# Mutating a minibinder against a Sel1 repeat protein

The target is a Sel1 repeat family protein from Mortierellaceae.

Target sequence: MEWYLKAASQGCAAAQINIGVLYEQGHGVPQDYAQAADWYFRAARHGLVDAQHNIGVFFELGQGLPQDYSKAMEWYQKAAEKGHLGSRERLVALKEQGHGVRKDTKKQGILRRFFN

Starting binder: SLVAKEITKLVKNLFDEVASYMLKNDSEEELIAYAEKKSKELEEAKKSYLAGAKSEEQKDEIERVFFFMTVRQVAKVSKELAKAEKEKEKKENN

A model of the two together, with the target as the first chain:
Amino acid sequence: MEWYLKAASQGCAAAQINIGVLYEQGHGVPQDYAQAADWYFRAARHGLVDAQHNIGVFFELGQGLPQDYSKAMEWYQKAAEKGHLGSRERLVALKEQGHGVRKDTKKQGILRRFFN
Amino acid sequence: SLVAKEITKLVKNLFDEVASYMLKNDSEEELIAYAEKKSKELEEAKKSYLAGAKSEEQKDEIERVFFFMTVRQVAKVSKELAKAEKEKEKKENN
Repeated sequence: MEWYLKAASQGCAAAQINIGVLYEQGHGVPQDYAQAADWYFRAARHGLVDAQHNIGVFFELGQGLPQDYSKAMEWYQKAAEKGHLGSRERLVALKEQGHGVRKDTKKQGILRRFFN
Repeated sequence: SLVAKEITKLVKNLFDEVASYMLKNDSEEELIAYAEKKSKELEEAKKSYLAGAKSEEQKDEIERVFFFMTVRQVAKVSKELAKAEKEKEKKENN
């Protein structure tokens, strides 16, 4: 943990995703999906494709983030555009399951339009 | 950190106001204008915090806190709007 934290504080995206994995699995720290999401977001901001995919998974499953298929598909798309095959497969599967369309009320739609 | 706590409170308060307004108002035009105004206020607040940041680490923290708080607050308000609409439909059908 400490070695990864030192490298991550210096902006190493690989160390940041590794810390995220430790929190997701509860290895060396208590399992904490919210912390895992935070570390994956740090890595994803540096363009790490695997981290972008993992954020998609967290939105899809509602782990550490509120469950949201449309958000999951946005993050999968980011990773898929960079060649991440697993994200492309999840995108296809979610579209086939009909999850590309929200069933929002009028007010919910307005909320999401401006605070997406 | 203190900045993170300030942003957390700011975003929560902003979305409490948004929820209160949207629950009370049924005009689509007014709801759109209001949501656009509050979205701009949130973005300007984020820009202000980023401008005052002293390091790349603090800028990154600011971005993360705004992102995660906004996601969570949107989900919370969305559930409140859905619940209110369900209760309204129930009364109209009875």

All structures and outcomes here are computed predictions, and no binding has been measured.

## Design 1: I32->V + E63->I + F68->Y

In the starting binder, I32 touches target I110 and F114, E63 lies against target R45, and F68 sits among target A37, D38, F41 and L65. The mutant is predicted to bind far worse.

V32 keeps its partners, but I63 leaves the target and Y68 retains only target L65. The added hydroxyl may suit this largely nonpolar site poorly, though its effect is not isolated.

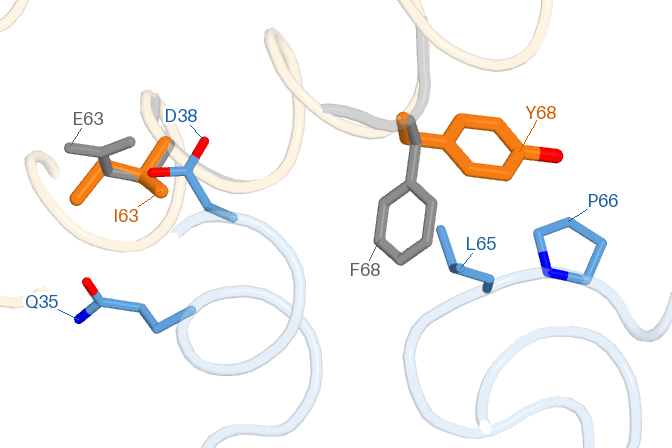
F68->Y and E63->I near target D38, L65 and P66, with the old binder overlaid on the new pose, old side chains gray, new ones orange and target residues blue. Dashes in these pictures mark polar contacts in a single prediction; the text follows the consensus of the predictions, so the two can differ.

## Design 2: E28->Q + I32->A + F67->M

Binder E28 touches target K106, I32 meets target I110 and F114, and F67 rests against target F41 and W75. This design comes out far behind the start in the prediction.

Q28 adds target I110, while A32 loses it and M67 loses target W75. Thinner packing on both hydrophobic patches is a plausible cause.

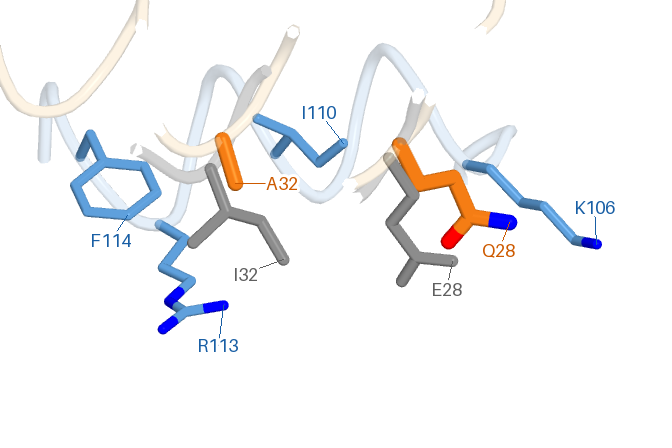
I32->A and E28->Q beside target K106, I110, R113 and F114.

## Design 3: R72->F

On binder helix 3, R72 lies over target P66 and hydrogen-bonds to the backbone of target G64. The mutation is predicted to be advantageous and is carried forward.

F72 gives up the hydrogen bond and stays on the proline. Aromatic rings stack well against proline, which probably outweighs the lost polar contact.

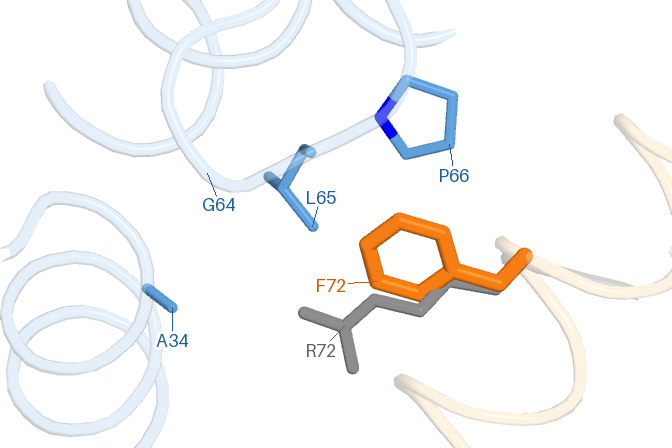
R72->F with target A34, G64, L65 and P66.

## Design 4: F15->Y + L31->I + F68->I

Binder F15 touches target F115, L31 meets target K107 and I110, and F68 fills the site beside target F41. Relative to the best design so far, the set is expected to hurt badly.

Y15 and I31 keep their partners, whereas I68 reaches only target D38. A short, branched side chain probably cannot cover the surface that the ring does.

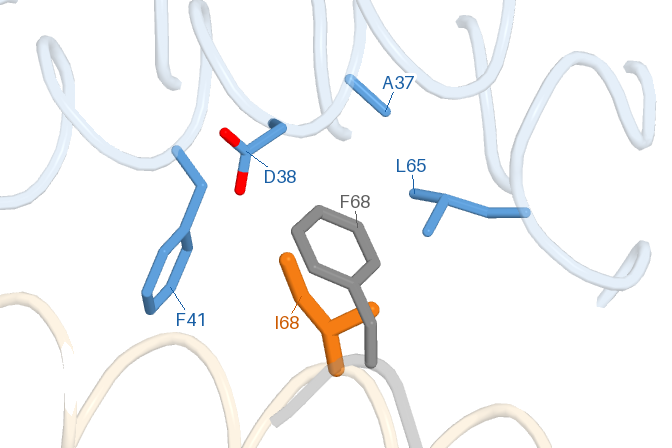
F68->I among target A37, D38, F41 and L65.

## Design 5: R64->P + V71->I + F72->M

Binder R64 forms a salt bridge with target D38 and lies along target F41 and R42. V71 touches target F59 and shares target P66 with F72. The combination is predicted to be very damaging.

I71 and M72 hold the same contacts, but P64 keeps only target F41. Proline removes the salt bridge and, lacking a backbone NH, may also distort helix 3.

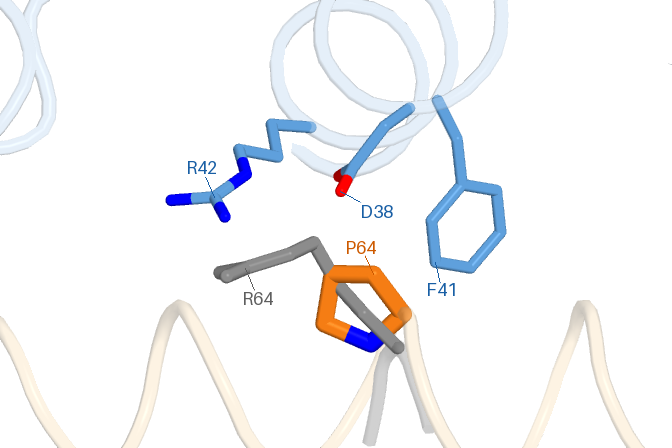
R64->P next to target D38, F41 and R42.

## Design 6: I32->E + A35->V + V71->T

On binder helix 2, I32 touches target I110 and F114, and A35 only F114. On helix 3, V71 meets target F59 and P66. The mutant is predicted to bind better and becomes the best design so far.

E32 keeps target I110 and forms a salt bridge with target R113. V35 spans target I110, F114 and F115, while T71 keeps valine's partners. The charge pair and fuller packing may both contribute, despite a lost hydrogen bond from binder S39.

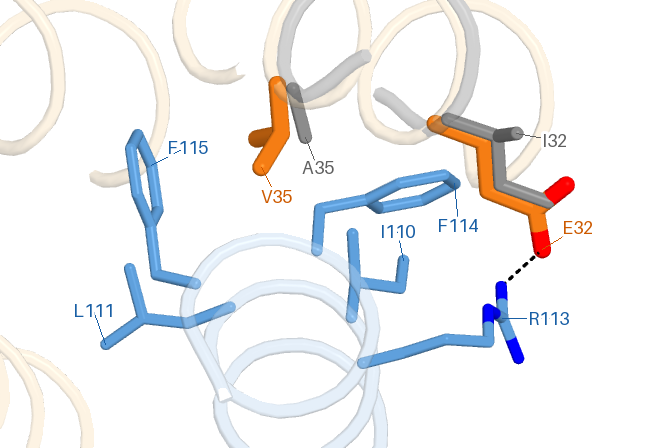
A35->V and I32->E against target I110, R113, F114 and F115.

## Design 7: V35->L + S39->L + F67->M

Binder V35 and S39 both meet target F114 and F115, and F67 touches target F41, F59 and W75. In the prediction, this design falls far behind.

Both leucines keep the earlier partners, but binder L14 and V18 lose target F115, suggesting crowding. M67 touches target F41 and R45 and loses the other rings, so reduced aromatic packing may also matter.

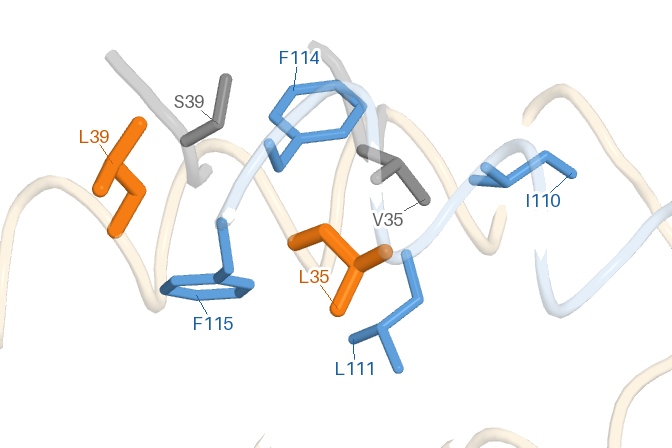
V35->L and S39->L near target I110, L111, F114 and F115.

## Design 8: M69->E

Binder M69, on helix 3, has no lasting contact with the target. The mutation is expected to hurt.

E69 has no lasting contact either, and the interface does not explain the result. An effect on the binder's own fold is possible.

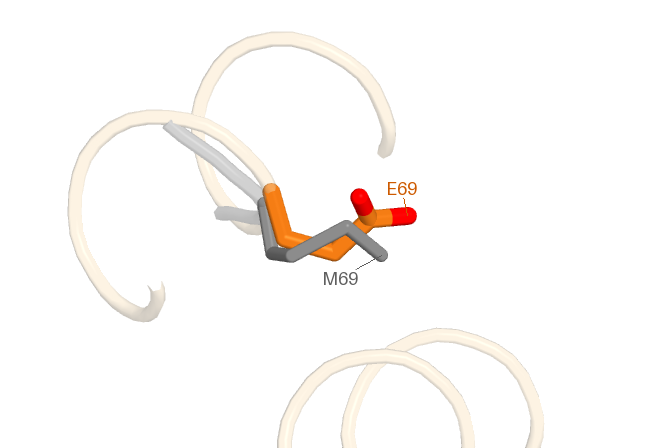
M69->E, with no target residue close enough to draw.

## Design 9: E32->I + V35->S + F72->E

Binder E32 pairs with target R113, V35 spans target I110, F114 and F115, and F72 covers target P66. The result is predicted to bind worse.

I32 regains target F114 but loses the salt bridge, S35 reaches only target F114, and E72 merely grazes the proline. Each mutation undoes a feature of an earlier gain, so all may share the cost.

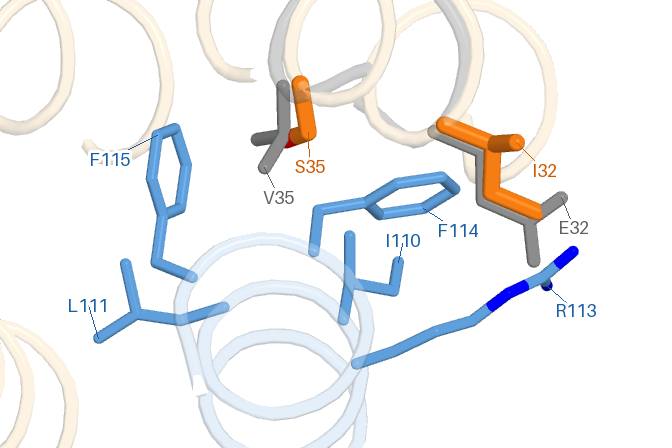
V35->S and E32->I beside target I110, R113, F114 and F115.

## Design 10: V18->F + F67->V + V74->R

Binder V18 touches target F115, F67 meets target F41, F59 and W75, and V74 lies against target L111 and F115. Together the mutations are predicted to be severely damaging.

The binder cannot be placed reliably, so its new contacts are unknown. Putting a charge against hydrophobic residues at position 74 and removing the ring at 67 are both plausible causes.

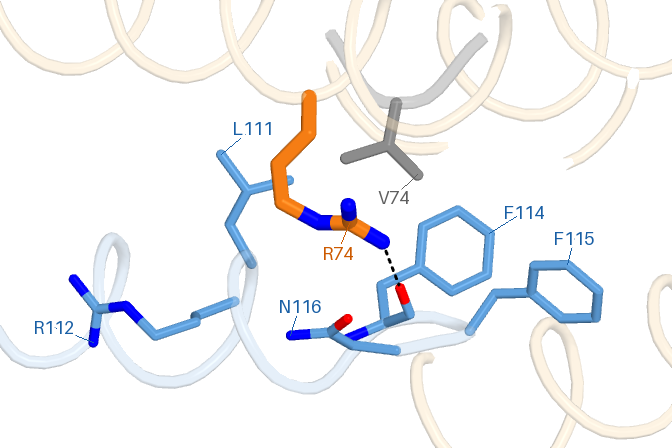
V74->R with target L111, R112 and F115 in an uncertain pose.

## Design 11: L31->V + R64->M + E85->V

Binder L31 touches target K107 and I110, R64 pairs with target D38, and E85 meets target T105. The design comes out behind in the prediction.

V31 loses target K107, and V85 hardly reaches target T105. M64 still touches target D38 and F41 but cannot form a salt bridge. New hydrogen bonds from binder D60 to target Q16 and H46 apparently do not compensate.

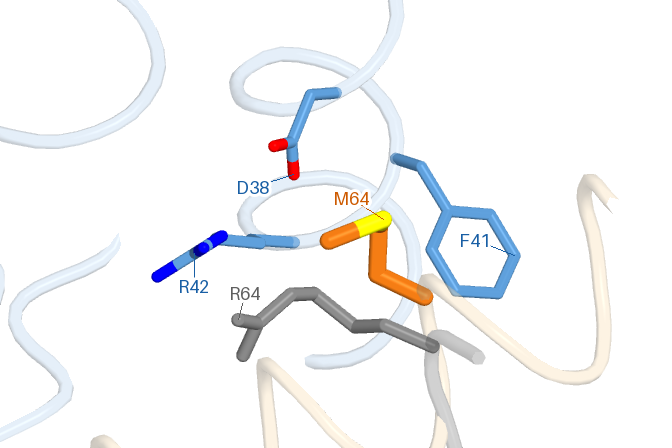
R64->M near target D38, F41 and R42.

## Design 12: E28->K + L31->F + E85->D

Binder E28 brushes target I110, L31 rests on target K107 and I110, and E85 touches target T105. This mutant is predicted to bind much worse.

K28 and F31 keep similar contacts, while D85 nearly loses its partner. Binder M22 loses target I110, and binder L81 loses target L111. The larger ring may displace its neighbours, and K28 adds positive charge near a lysine-rich stretch of the target.

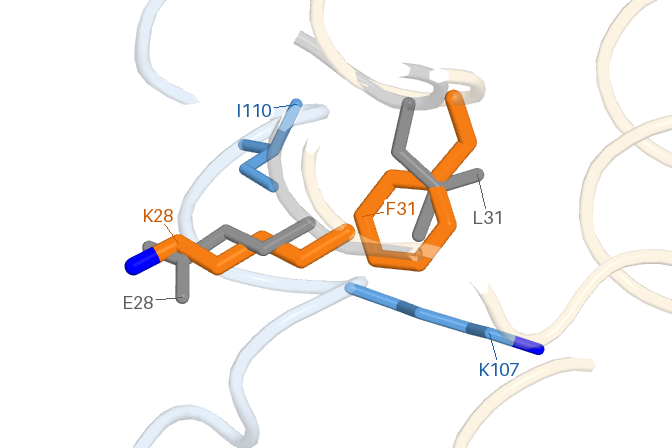
L31->F and E28->K alongside target K107 and I110.

## Design 13: M22->W + F72->M + V74->D

Binder M22 touches target K107, I110 and L111, F72 covers target P66, and V74 meets target L111 and F115. The set is expected to hurt greatly.

W22 trades target I110 for Q108, and M72 stays on the proline. D74 forms salt bridges with target K71 and R112, but loses target L111 and approaches the negative target D68. The new charge pairs seem unable to offset the disturbed hydrophobic packing.

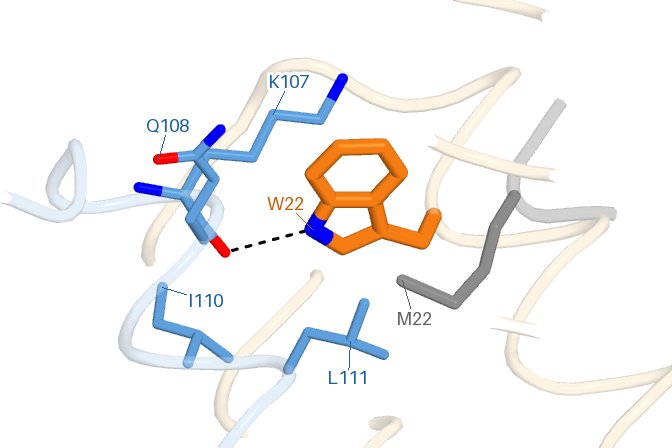
M22->W with target K107, Q108, I110 and L111.

## Design 14: R64->N + A75->G + S78->D

Binder R64 pairs with target D38, A75 touches target P66, and S78 hydrogen-bonds to target Q108 and R112. The prediction puts this design far behind.

N64 replaces the salt bridge with hydrogen bonds, and G75 almost leaves the proline. D78 pairs with target R102 but sits near the acidic target D68 and D104. Repulsion, the lost bridge and a helix loosened by glycine could each contribute.

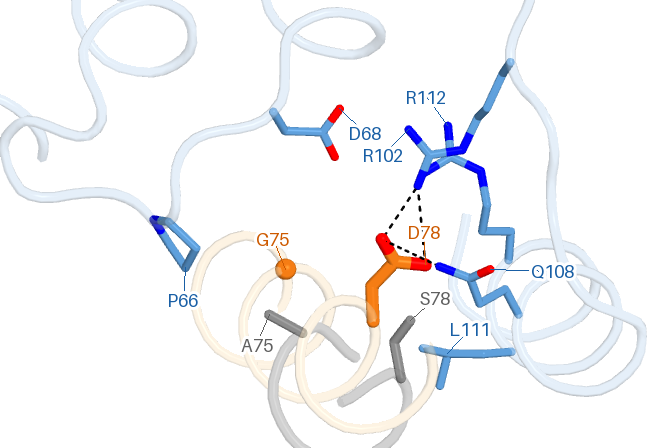
S78->D and A75->G among target P66, D68, R102, Q108 and R112.

## Design 15: K9->T

Binder K9, on helix 1, makes no persistent target contact. The mutation is predicted to be tolerated, with essentially no change, and is not carried forward.

T9 also stays off the target, which probably explains the neutral result.

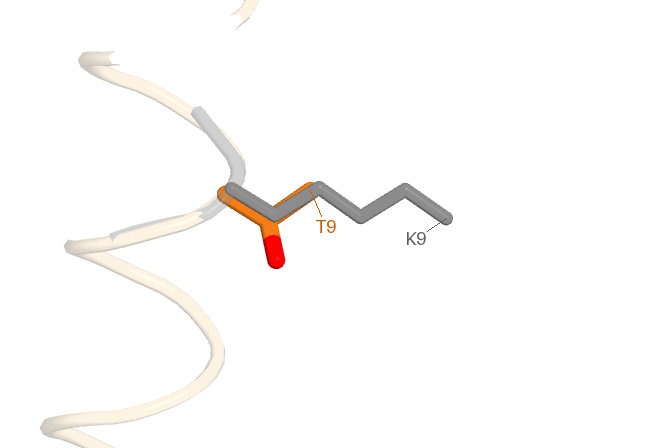
K9->T, with no target residue within drawing range.

## Design 16: R64->D + T71->Y + V77->I

Binder R64 pairs with target D38, T71 touches target F59 and P66, and V77 meets target L111. The mutant is predicted to bind far worse.

Its placement is too uncertain to assign contacts. In the previous pose, D64 would face the like charge of target D38, and tyrosine might overfill the space at position 71.

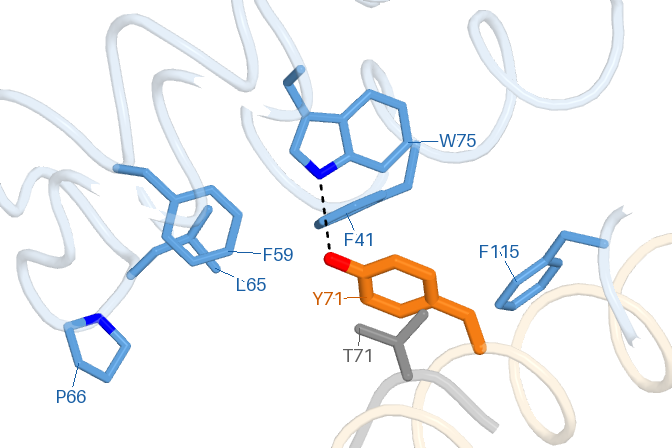
T71->Y with target F41, F59, P66 and W75 in an uncertain pose.

## Design 17: V35->S + D60->V + F68->L

Binder V35 spans target I110, F114 and F115, D60 forms a salt bridge with target R45, and F68 sits beside target F41. These mutations are predicted to be highly damaging.

S35 keeps only target F114, V60 leaves the target, and L68 touches only target A34. The losses probably add up, and leucine, like tyrosine and isoleucine, fails to reproduce the contacts of F68.

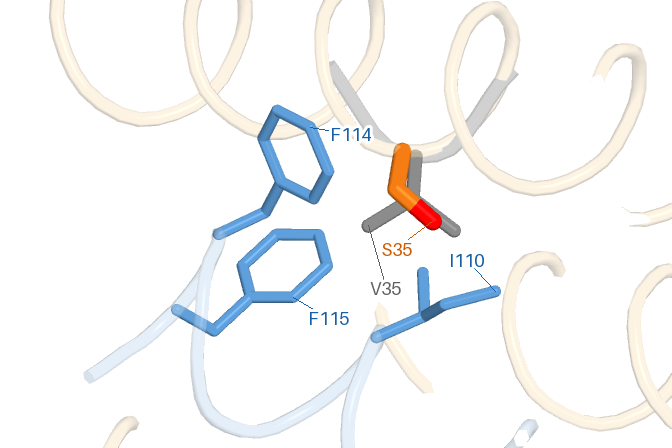
V35->S near target I110, F114 and F115, with the old binder overlaid on the new pose.

## Design 18: L10->F + L14->F + A82->G

Binder L10 has no stable target contact, L14 touches target F115, and A82 grazes target Q108. The design comes out ahead in the prediction, and all three mutations are kept.

F10 stays off the target and G82 remains marginal. F14 meets target F114, and binder F15 and V18 switch from target F115 to F114, which binder K38 also touches. Repacking around this ring may explain the gain, though no mutation is tested alone.

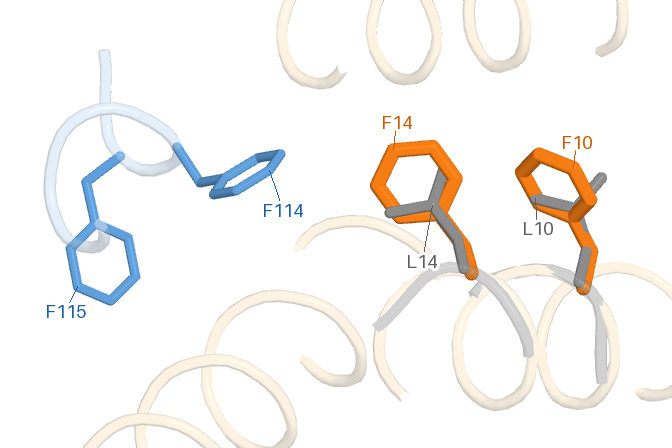
L14->F and L10->F with target F114 and F115.

## Design 19: M22->Y + F68->M + E85->R

Binder M22 lies against target K107, I110 and L111, F68 against target A37, D38, F41 and L65, and E85 against target T105. The combination is expected to hurt severely.

No reliable arrangement emerges, so contacts cannot explain the result. Loss of the F68 ring is a candidate cause, in line with its earlier replacements.

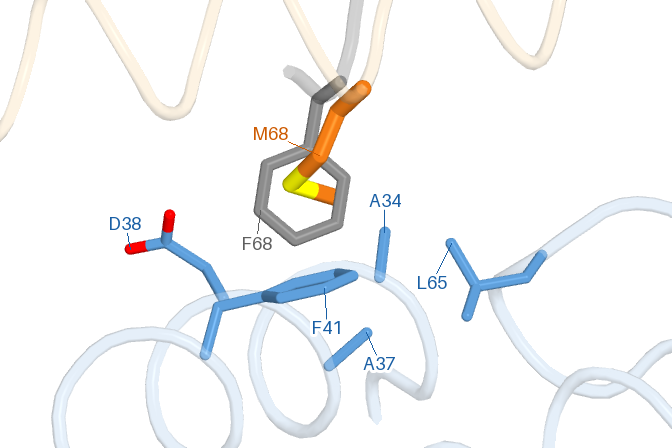
F68->M with target A37, D38, F41 and L65 in an uncertain pose.

## The final design

Design 18 is the best overall and is predicted to bind far better than the start. It carries L10->F + L14->F + I32->E + A35->V + V71->T + R72->F + A82->G, and its interface is modelled with confidence.

Final binder: SLVAKEITKFVKNFFDEVASYMLKNDSEEELEAYVEKKSKELEEAKKSYLAGAKSEEQKDEIERVFFFMTTFQVAKVSKELGKAEKEKEKKENN

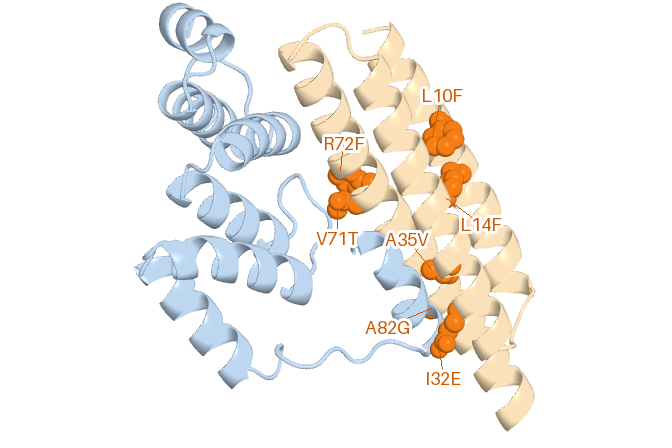
The final complex, with the target pale blue, the binder pale orange and side chains that differ from the start as orange spheres.

## What this target wants

The predictions favor hydrophobic coverage of two target patches. At the patch formed by target F41, F59, L65, P66 and W75, they favor phenylalanine at binder positions 67, 68 and 72, with compact residues such as T71 and A75 alongside. Only the gain from F72 is isolated, and the other preferences are inferred from combined mutations.

At target I110, L111, F114 and F115, they favor closely fitted nonpolar side chains: rings at binder 14 and 15, valine at 18, 35, 74 and 77, and the longer M22, L31 and L81.

Around these patches, the favored design supplies complementary charges. Binder R64 pairs with target D38, D60 and E63 with target R45, E32 with target R113, D26 with target K107, and E28 with target K106. Neutral binder S78 hydrogen-bonds to target Q108.

The predictions disfavor designs that replace binder F67, F68 or R64, put a charge at 74, change V35 to serine or leucine, or put large rings at 22, 31 or 71. A lack of target contacts does not guarantee that a position is free to change: K9->T is predicted to be tolerated, but M69->E is expected to hurt.